Designing a nanobody against a Paracoccus Lrp/AsnC protein

The target is an Lrp/AsnC ligand binding domain-containing protein from Paracoccus.

Target sequence: MRPVFVQFRCTPGKTYEVADAIYDREVVSELYSTSGEYDLLAKVYVPEDEDVGHYLSERLFDIPGINRTLTTMTFRAF

Starting nanobody, numbered sequentially rather than by an antibody scheme: EVQLVESGGGLVQAGGSLRLSCVASGISSEDYIMAWYRQPPGNERDWVATINGESEYYADSVKGRFTVSRDNAKNTLYLQMNSLEPEDTATYYCWDAYNDIWGQGTLVTVSS

Predicted structure:
Amino acid sequence: MRPVFVQFRCTPGKTYEVADAIYDREVVSELYSTSGEYDLLAKVYVPEDEDVGHYLSERLFDIPGINRTLTTMTFRAF
Amino acid sequence: EVQLVESGGGLVQAGGSLRLSCVASGISSEDYIMAWYRQPPGNERDWVATINGESEYYADSVKGRFTVSRDNAKNTLYLQMNSLEPEDTATYYCWDAYNDIWGQGTLVTVSS
């Protein structure tokens, strides 16, 4: 499995509600609230044989209150 | 006050094509996550495709045959459906993730 990082921009006032929903999906290993343009940051392990975009969309992007995401792929841990 | 209205459904022969439209009113967003879902007769609603900013995501069953796109000037989400199969028969719904609202659906029937 390879880690990817997902940032979520949430509908104003819904960040904790969205965070609870993300957590309940049991796909993220770490989840943080953040400052800046995005409201949440998640670390997600994706199976090597899966399309990352499809994996995330099928499991996370149907949660109401997420209005945008940014996925950061990783190549090498140091 | 946000409304989604789907159109473009109909009866089509297997192998044919249709383009569905979802017109959004009352939104000011350019790049909200929006999606297409479908509900086959007697079955649960299935995810079809998602547009997220400039990125597009597809269910395995439609990848390569369907294309989701968005025209922000018209507040319209599109689903281009090619190489249609009888298994694609369903009511197709548009969904807006920001407001958690659904359209009323448009029926697509694919005959063999």

All structures and binding effects here are computed predictions, not measurements.

1. What happens when the starting nanobody takes Y32K, Y57F and Y98M? Result: a predicted loss. Each of the binder's three CDR loops gives up a tyrosine, for a charged lysine, a less polar phenylalanine and a flexible methionine respectively. Neither the start nor this variant can be placed reliably on the target, so no contacts explain the difference.

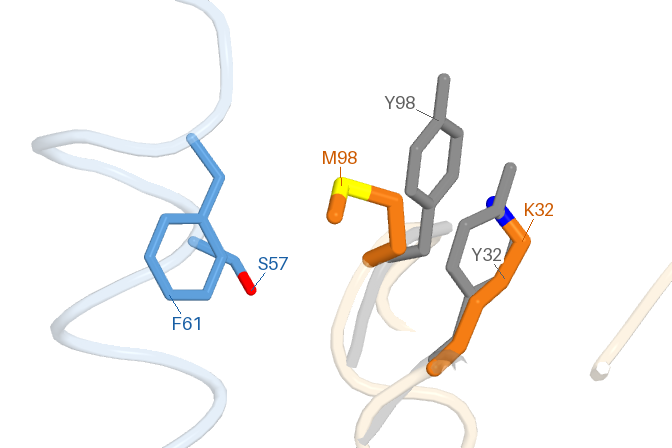
Y98M and Y32K near target Ser57 and Phe61, with the old binder laid onto the new pose, old side chains in gray, new ones in orange and target residues in blue. These views use one predicted model apiece and draw its polar contacts as dashes; the description keeps to bonds found in a majority of the models.

2. How do Y57L and Y58R affect the starting design? Result: the variant ranks lower. Two neighboring aromatic rings in CDR2 give way to a branched hydrophobic chain and a long, positively charged one. The binding position remains uncertain, leaving no structural explanation, and the start stays the best design so far.

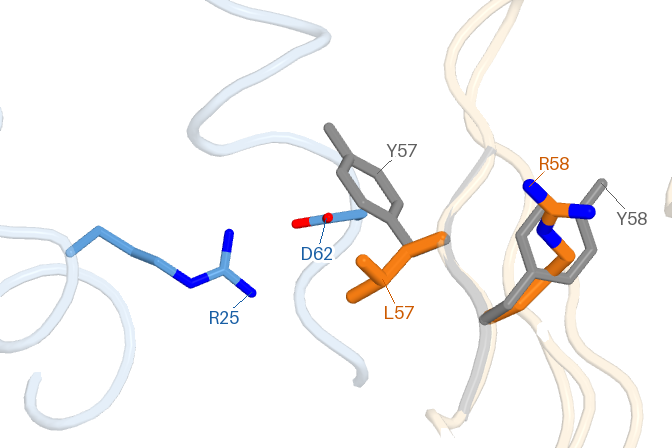
Y57L and Y58R near target Arg25 and Asp62, with the old binder laid onto the new pose.

3. What if Y58R is paired with Y98A? Result: a predicted gain, and both changes are carried forward. The nanobody now has a well-defined pose. In CDR3, Ala98 rests against target Asn67 and hydrogen-bonds through its backbone to target Thr11, while binder Arg58 only grazes target His54. Removing the bulky tyrosine may let the CDR3 backbone approach the target, although neither change is tested alone.

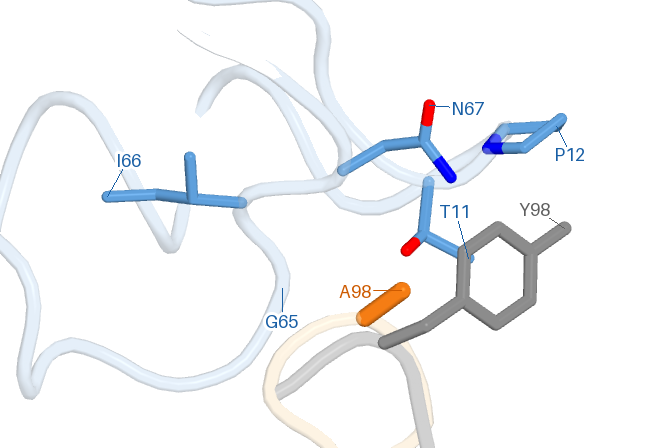
Y98A beside target Thr11, Pro12, Gly65, Ile66 and Asn67.

4. Building on that design, what do D31N, I33V and Y57F do? Result: they are predicted to weaken binding greatly. Beforehand, binder Asp31 forms a salt bridge with target Arg68, Ile33 touches target Ile66, and Tyr57 lies against the target's helix at Gly53, His54 and Ser57. The changes look conservative, but together they remove a charge, a methylene group and a hydroxyl from contacting residues, and the pose becomes uncertain.

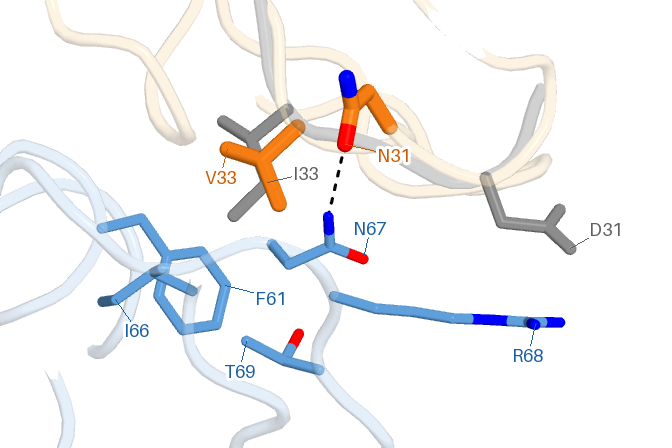
I33V and D31N with target Phe61 and Ile66 through Thr69.

5. How does the best design so far respond to S29N, N52R and A97S? Result: a large predicted loss, with no dependable pose remaining. Before the changes, binder Asn52 hydrogen-bonds to target Thr69, Ala97 pairs backbone to backbone with target Gly65, and Ser29 has no lasting contact. An arginine at position 52 could be crowded or repelled near target Arg68, but the three effects cannot be separated.

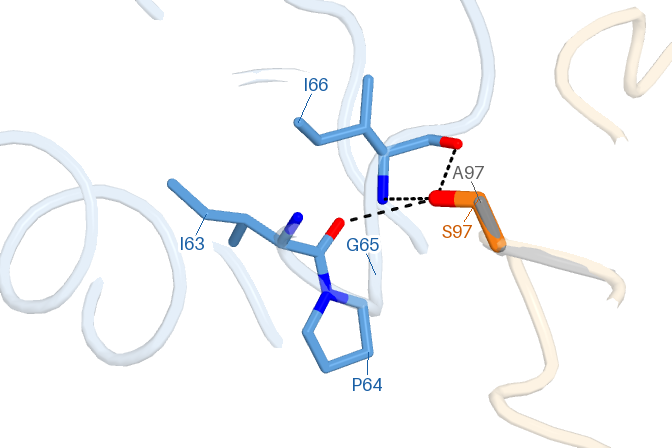
A97S beside target Ile63, Pro64, Gly65 and Ile66.

6. What comes of S29R and D31L, both in CDR1? Result: the predicted effect is strongly negative. Leucine cannot replace the salt bridge between binder Asp31 and target Arg68, and position 29, previously without a steady partner, adds a positive charge to the same loop. The variant has no reliable placement, plausibly because the loop no longer complements the target's arginine.

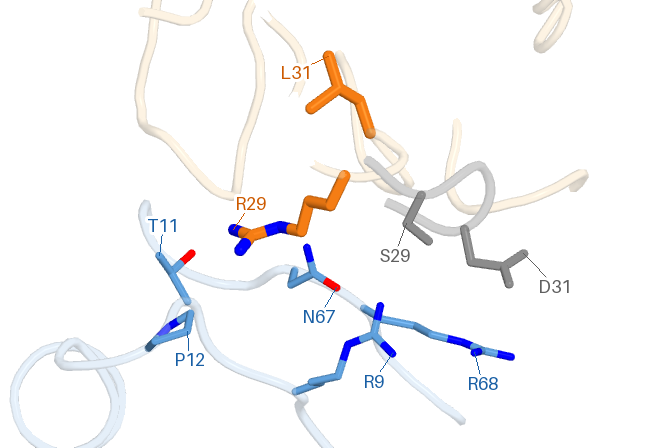
S29R and D31L near target Arg9, Thr11, Pro12, Asn67 and Arg68, with the variant laid onto the earlier design's pose.

7. Where does a variant with D31Q and W95I land? Result: it ranks far lower. Glutamine keeps binder position 31 polar but lacks the charge that pairs with target Arg68. Binder Trp95 spreads its broad ring over target Asp62, Ile63 and Pro64, a surface that the smaller isoleucine is unlikely to cover. Either change could account for the pose becoming undefined.

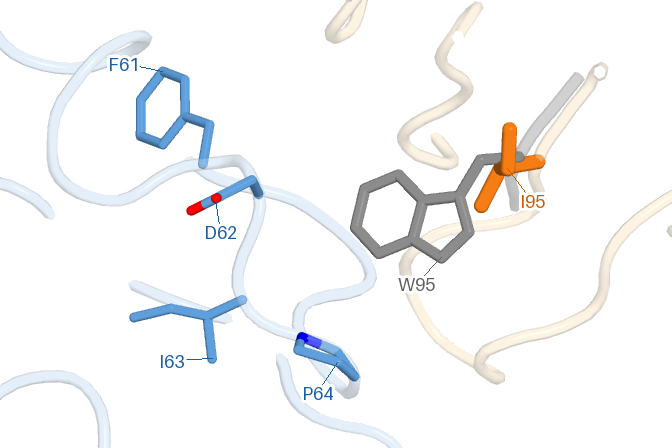
W95I beside target Phe61, Asp62, Ile63 and Pro64.

8. What is the effect of three amide side chains, from Y57Q, R58N and A98Q? Result: the set is predicted to be severely damaging. The binder loses the Tyr57 ring that lies on the target's helix and the Arg58 side chain that skims target His54. Position 98 also grows where it approaches target Thr11 and Asn67. Lost packing and added crowding are both possible causes, but there is no trustworthy new pose to inspect.

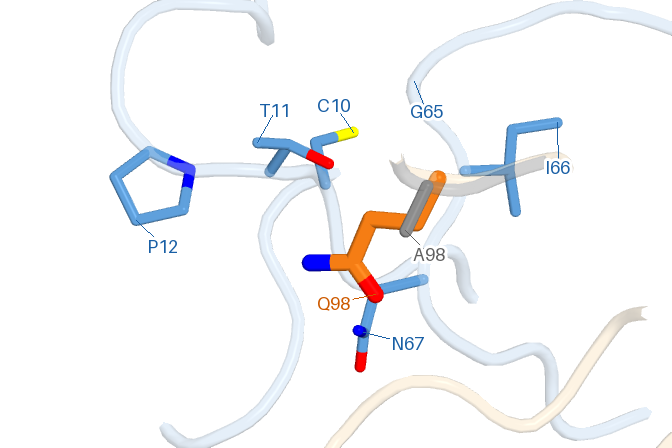
A98Q near target Cys10 through Pro12 and Gly65 through Asn67, with the variant laid onto the earlier design's pose.

9. How do N52Y and Y57I fare in CDR2? Result: a large predicted loss, and the binding position again becomes unclear. A bulky ring replaces the small binder amide that hydrogen-bonds to target Thr69, while a branched chain replaces the flat ring against target Gly53, His54 and Ser57. This may put bulk where there is little room while removing it where it is useful.

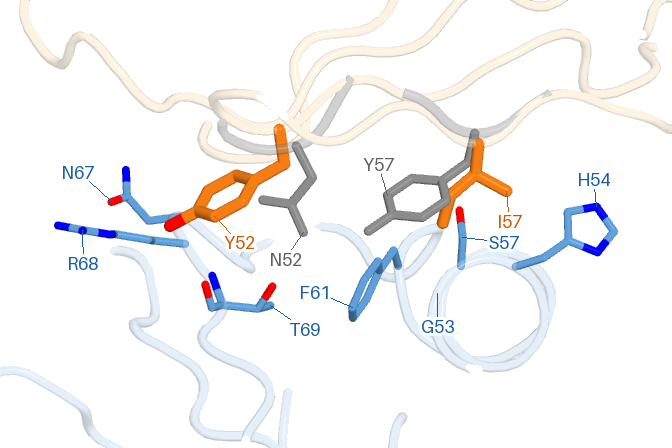
Y57I and N52Y near target Gly53, His54, Ser57, Phe61 and Asn67 through Thr69, with the variant laid onto the earlier design's pose.

10. What about I33L and N52D, which both preserve side-chain size? Result: they are predicted to strengthen binding greatly, and both are kept. Where binder Ile33 touched target Ile66, Leu33 meets target Phe61 and forms a backbone-to-backbone hydrogen bond with target Asn67. Binder Asp52 retains the hydrogen bond to target Thr69, adds another to that residue's backbone and forms a salt bridge with target Arg68, sitting closely against both. Elsewhere, binder Trp47 gains contact with target His54 and Ser57, and binder Tyr57 shifts from target Ser57 to Phe61. Better hydrophobic fit and charge pairing may both contribute.

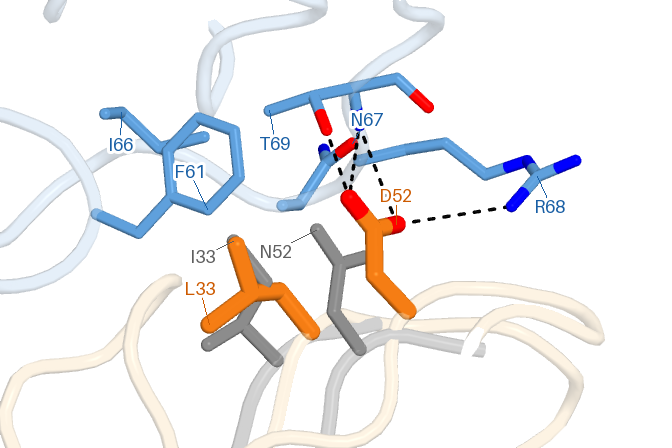
I33L and N52D with target Phe61, Ile66, Asn67, Arg68 and Thr69.

11. From this design, what follows from D52P and Y57F? Result: the variant ranks far lower. Binder Pro52 touches target Phe61 and has a backbone hydrogen bond with target Thr69, but it offers neither side-chain hydrogen bonding nor the salt bridge to target Arg68. Binder Phe57 keeps the tyrosine's contacts with target Gly53 and Phe61. That points toward the missing carboxylate as the main cost, without proving it.

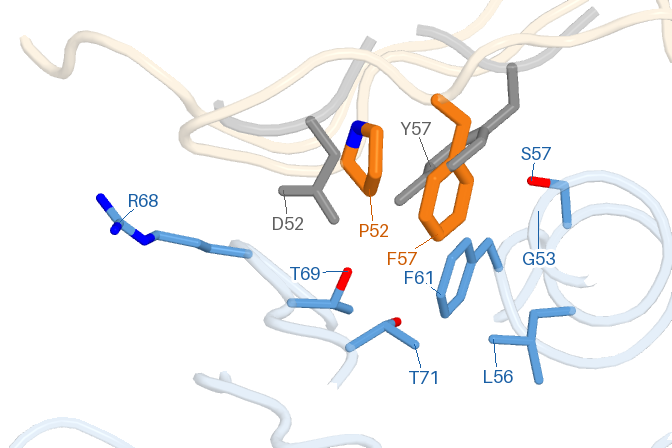
Y57F and D52P with target residues including Gly53, Phe61, Arg68 and Thr69.

12. What do D52N and G53N do together? Result: they are predicted to weaken binding. Binder Asn52 keeps a hydrogen bond to target Thr69 but loses the bond to its backbone and the salt bridge with target Arg68. Binder Asn53 takes up that backbone bond and leans on Arg68, which glycine only brushed, and binder Glu54 gains contacts with target Thr69 and Leu70. These additions apparently do not make up for losing the aspartate's charge, or perhaps the glycine's flexibility.

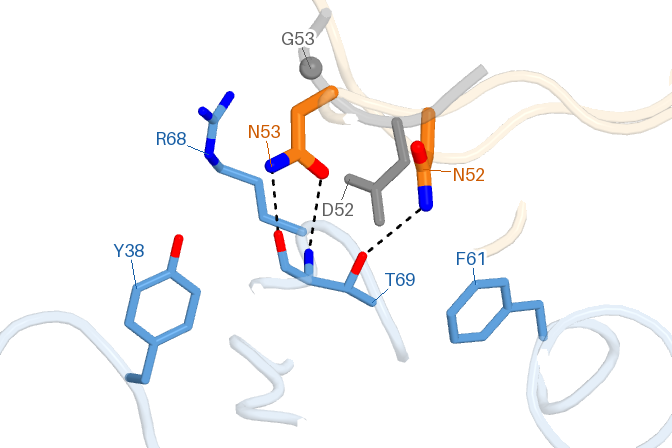
D52N and G53N with target Tyr38, Phe61, Arg68 and Thr69.

13. How does a variant with E54I and A98F compare? Result: the predicted effect is strongly negative. Binder position 54 has no stable contact with either side chain. Phe98 keeps the hydrogen bond to target Thr11 and the contact with target Asn67, and adds packing against target Thr11 and Pro12. However, it loses the backbone hydrogen bond that Ala98 makes with target Ile66 in the best design so far. The ring may gain surface at the expense of close backbone pairing.

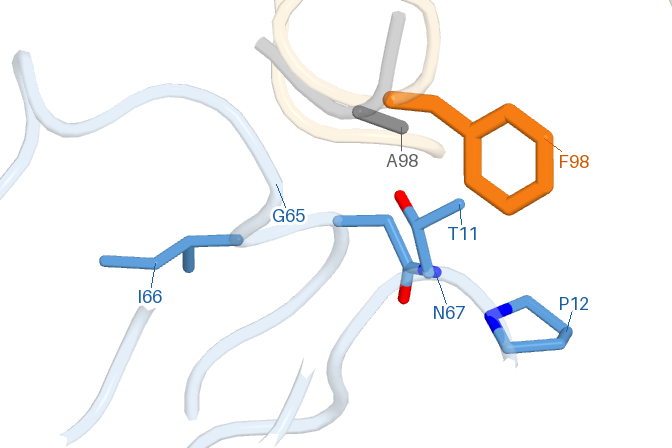
A98F beside target Thr11, Pro12, Gly65, Ile66 and Asn67.

14. What happens with Y32L, A97S and D100N? Result: the combination is predicted to be advantageous, and all three are carried forward. Binder Ser97 keeps the backbone pairing with target Gly65, and its hydroxyl adds hydrogen bonds to the backbone of target Ile63, Gly65 and Ile66. Leu32 and Asn100 preserve their predecessors' contacts with target Asn67 and Pro64, respectively. Target Arg68 now makes its salt bridge with binder Asp31 instead of Asp52. Serine's bonds are a plausible source of the gain, which suggests that variant 5 suffered from its other changes.

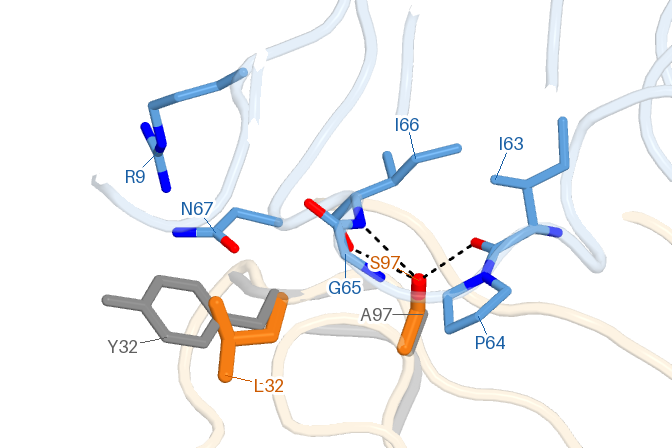
A97S and Y32L with target Arg9 and Ile63 through Asn67.

15. How does the updated design take L32N, W95M and S97A? Result: a large predicted loss. Binder Met95 reaches only target Asp62, giving up tryptophan's contacts with Ile63 and Pro64, and Ala97 retains only the backbone bond to target Gly65. Binder Asn32 trades packing for a hydrogen bond with target Asn67, while the salt bridge from binder Asp31 to target Arg68 disappears. A looser hold on the target's loop is probably part of the cost.

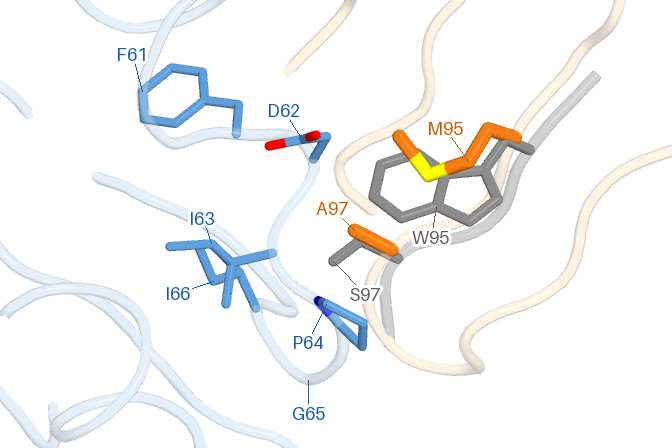
S97A and W95M beside target Phe61 through Ile66.

16. What difference do S28I, S55N and R58Y make? Result: they are predicted to be tolerated, with about the same ranking, and are not kept. Binder positions 28 and 55 have no persistent contacts before or after, and Tyr58 skims target His54 as lightly as arginine does. Binder Asp52 regains its salt bridge with target Arg68 while Ala98 loses its backbone bond to target Ile66, shifts that may offset each other.

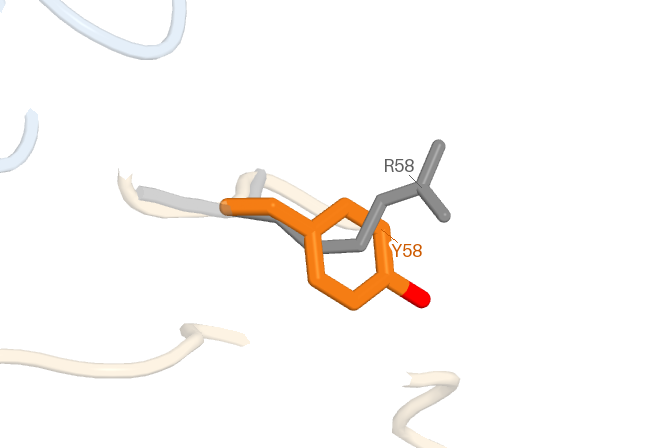
R58Y, with no target residue close enough to be drawn.

17. And if S28I is combined with E56T? Result: the predicted effect is roughly neutral, so the best design so far stands. Neither binder position engages the target steadily with either side chain, which probably explains the indifference. The backbone bond between binder Ala98 and target Ile66 is lost here too, so its absence alone is unlikely to explain the large loss in variant 13.

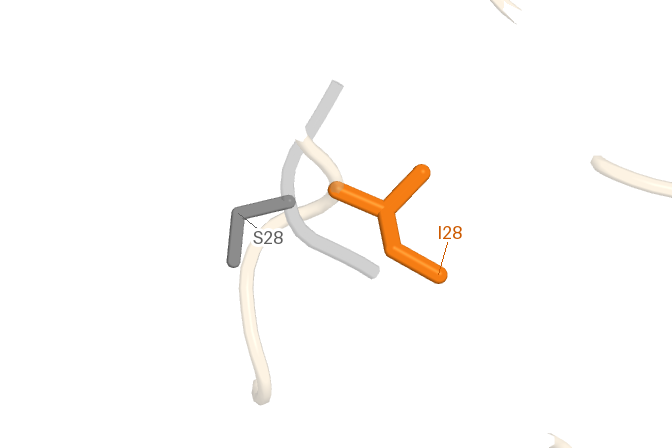
S28I, with no target residue near enough to appear.

18. What do S97L and N100R do to the design? Result: they are predicted to weaken binding sharply, and the pose is no longer reliable. Leucine is bulkier than binder Ser97 and lacks the hydroxyl that bonds to the backbone of target Ile63, Gly65 and Ile66. Arginine puts a long, charged chain where binder Asn100 meets target Pro64. Either could disrupt the close fit of CDR3.

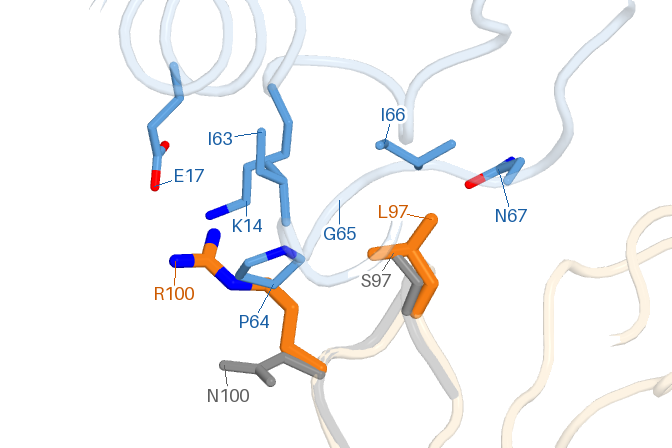
S97L and N100R near target Lys14, Glu17 and Ile63 through Asn67, with the variant laid onto the earlier design's pose.

The best design overall is variant 14, which carries Y32L, I33L, N52D, Y58R, A97S, Y98A and D100N. It ranks far higher than the start, and its interface is predicted with confidence.

Final sequence: EVQLVESGGGLVQAGGSLRLSCVASGISSEDLLMAWYRQPPGNERDWVATIDGESEYRADSVKGRFTVSRDNAKNTLYLQMNSLEPEDTATYYCWDSANNIWGQGTLVTVSS

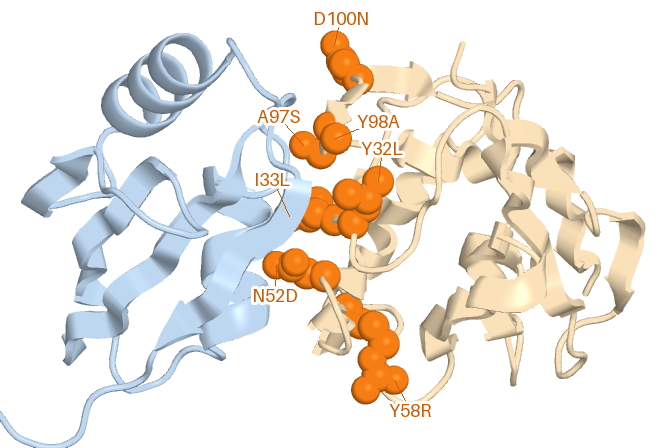
The whole final complex, with the target in pale blue, the binder in pale orange and side chains that differ from the start as orange spheres.

What does this target want from a binder? Because the changes come in groups, preferences at single positions are inferences. Along the target's loop from Asp62 to Ile66, the predictions favor a broad aromatic ring followed by small side chains. Binder Trp95 covers target Asp62 through Pro64, Ser97 offers a hydroxyl to the loop's backbone, and Asn100 touches target Pro64. Binder Ala98 leaves room for backbone hydrogen bonds to target Thr11 and Ile66.

At the target's strand from Asn67 to Thr69, the predictions favor short acidic side chains alongside leucines. Binder Asp31 pairs with target Arg68, and Asp52 lies against that arginine while hydrogen-bonding to target Thr69. Binder Leu32 contacts target Asn67, and Leu33 bonds to that residue's backbone while meeting target Phe61.

Around the target's helix, the predictions favor keeping binder Tyr57 against target Gly53 and Phe61. The nanobody's framework, never varied here, also takes part: Trp47 meets target His54, Ser57 and Glu58, Asp60 touches target His54, and Lys63 forms a salt bridge with target Asp51.

Binder positions 28, 55, 56 and 58 appear to tolerate some variation. The changes to avoid, on these predictions, are removing the negative charge at 31 or 52, replacing Tyr57 or Trp95, and putting bulky side chains at 97 or 98.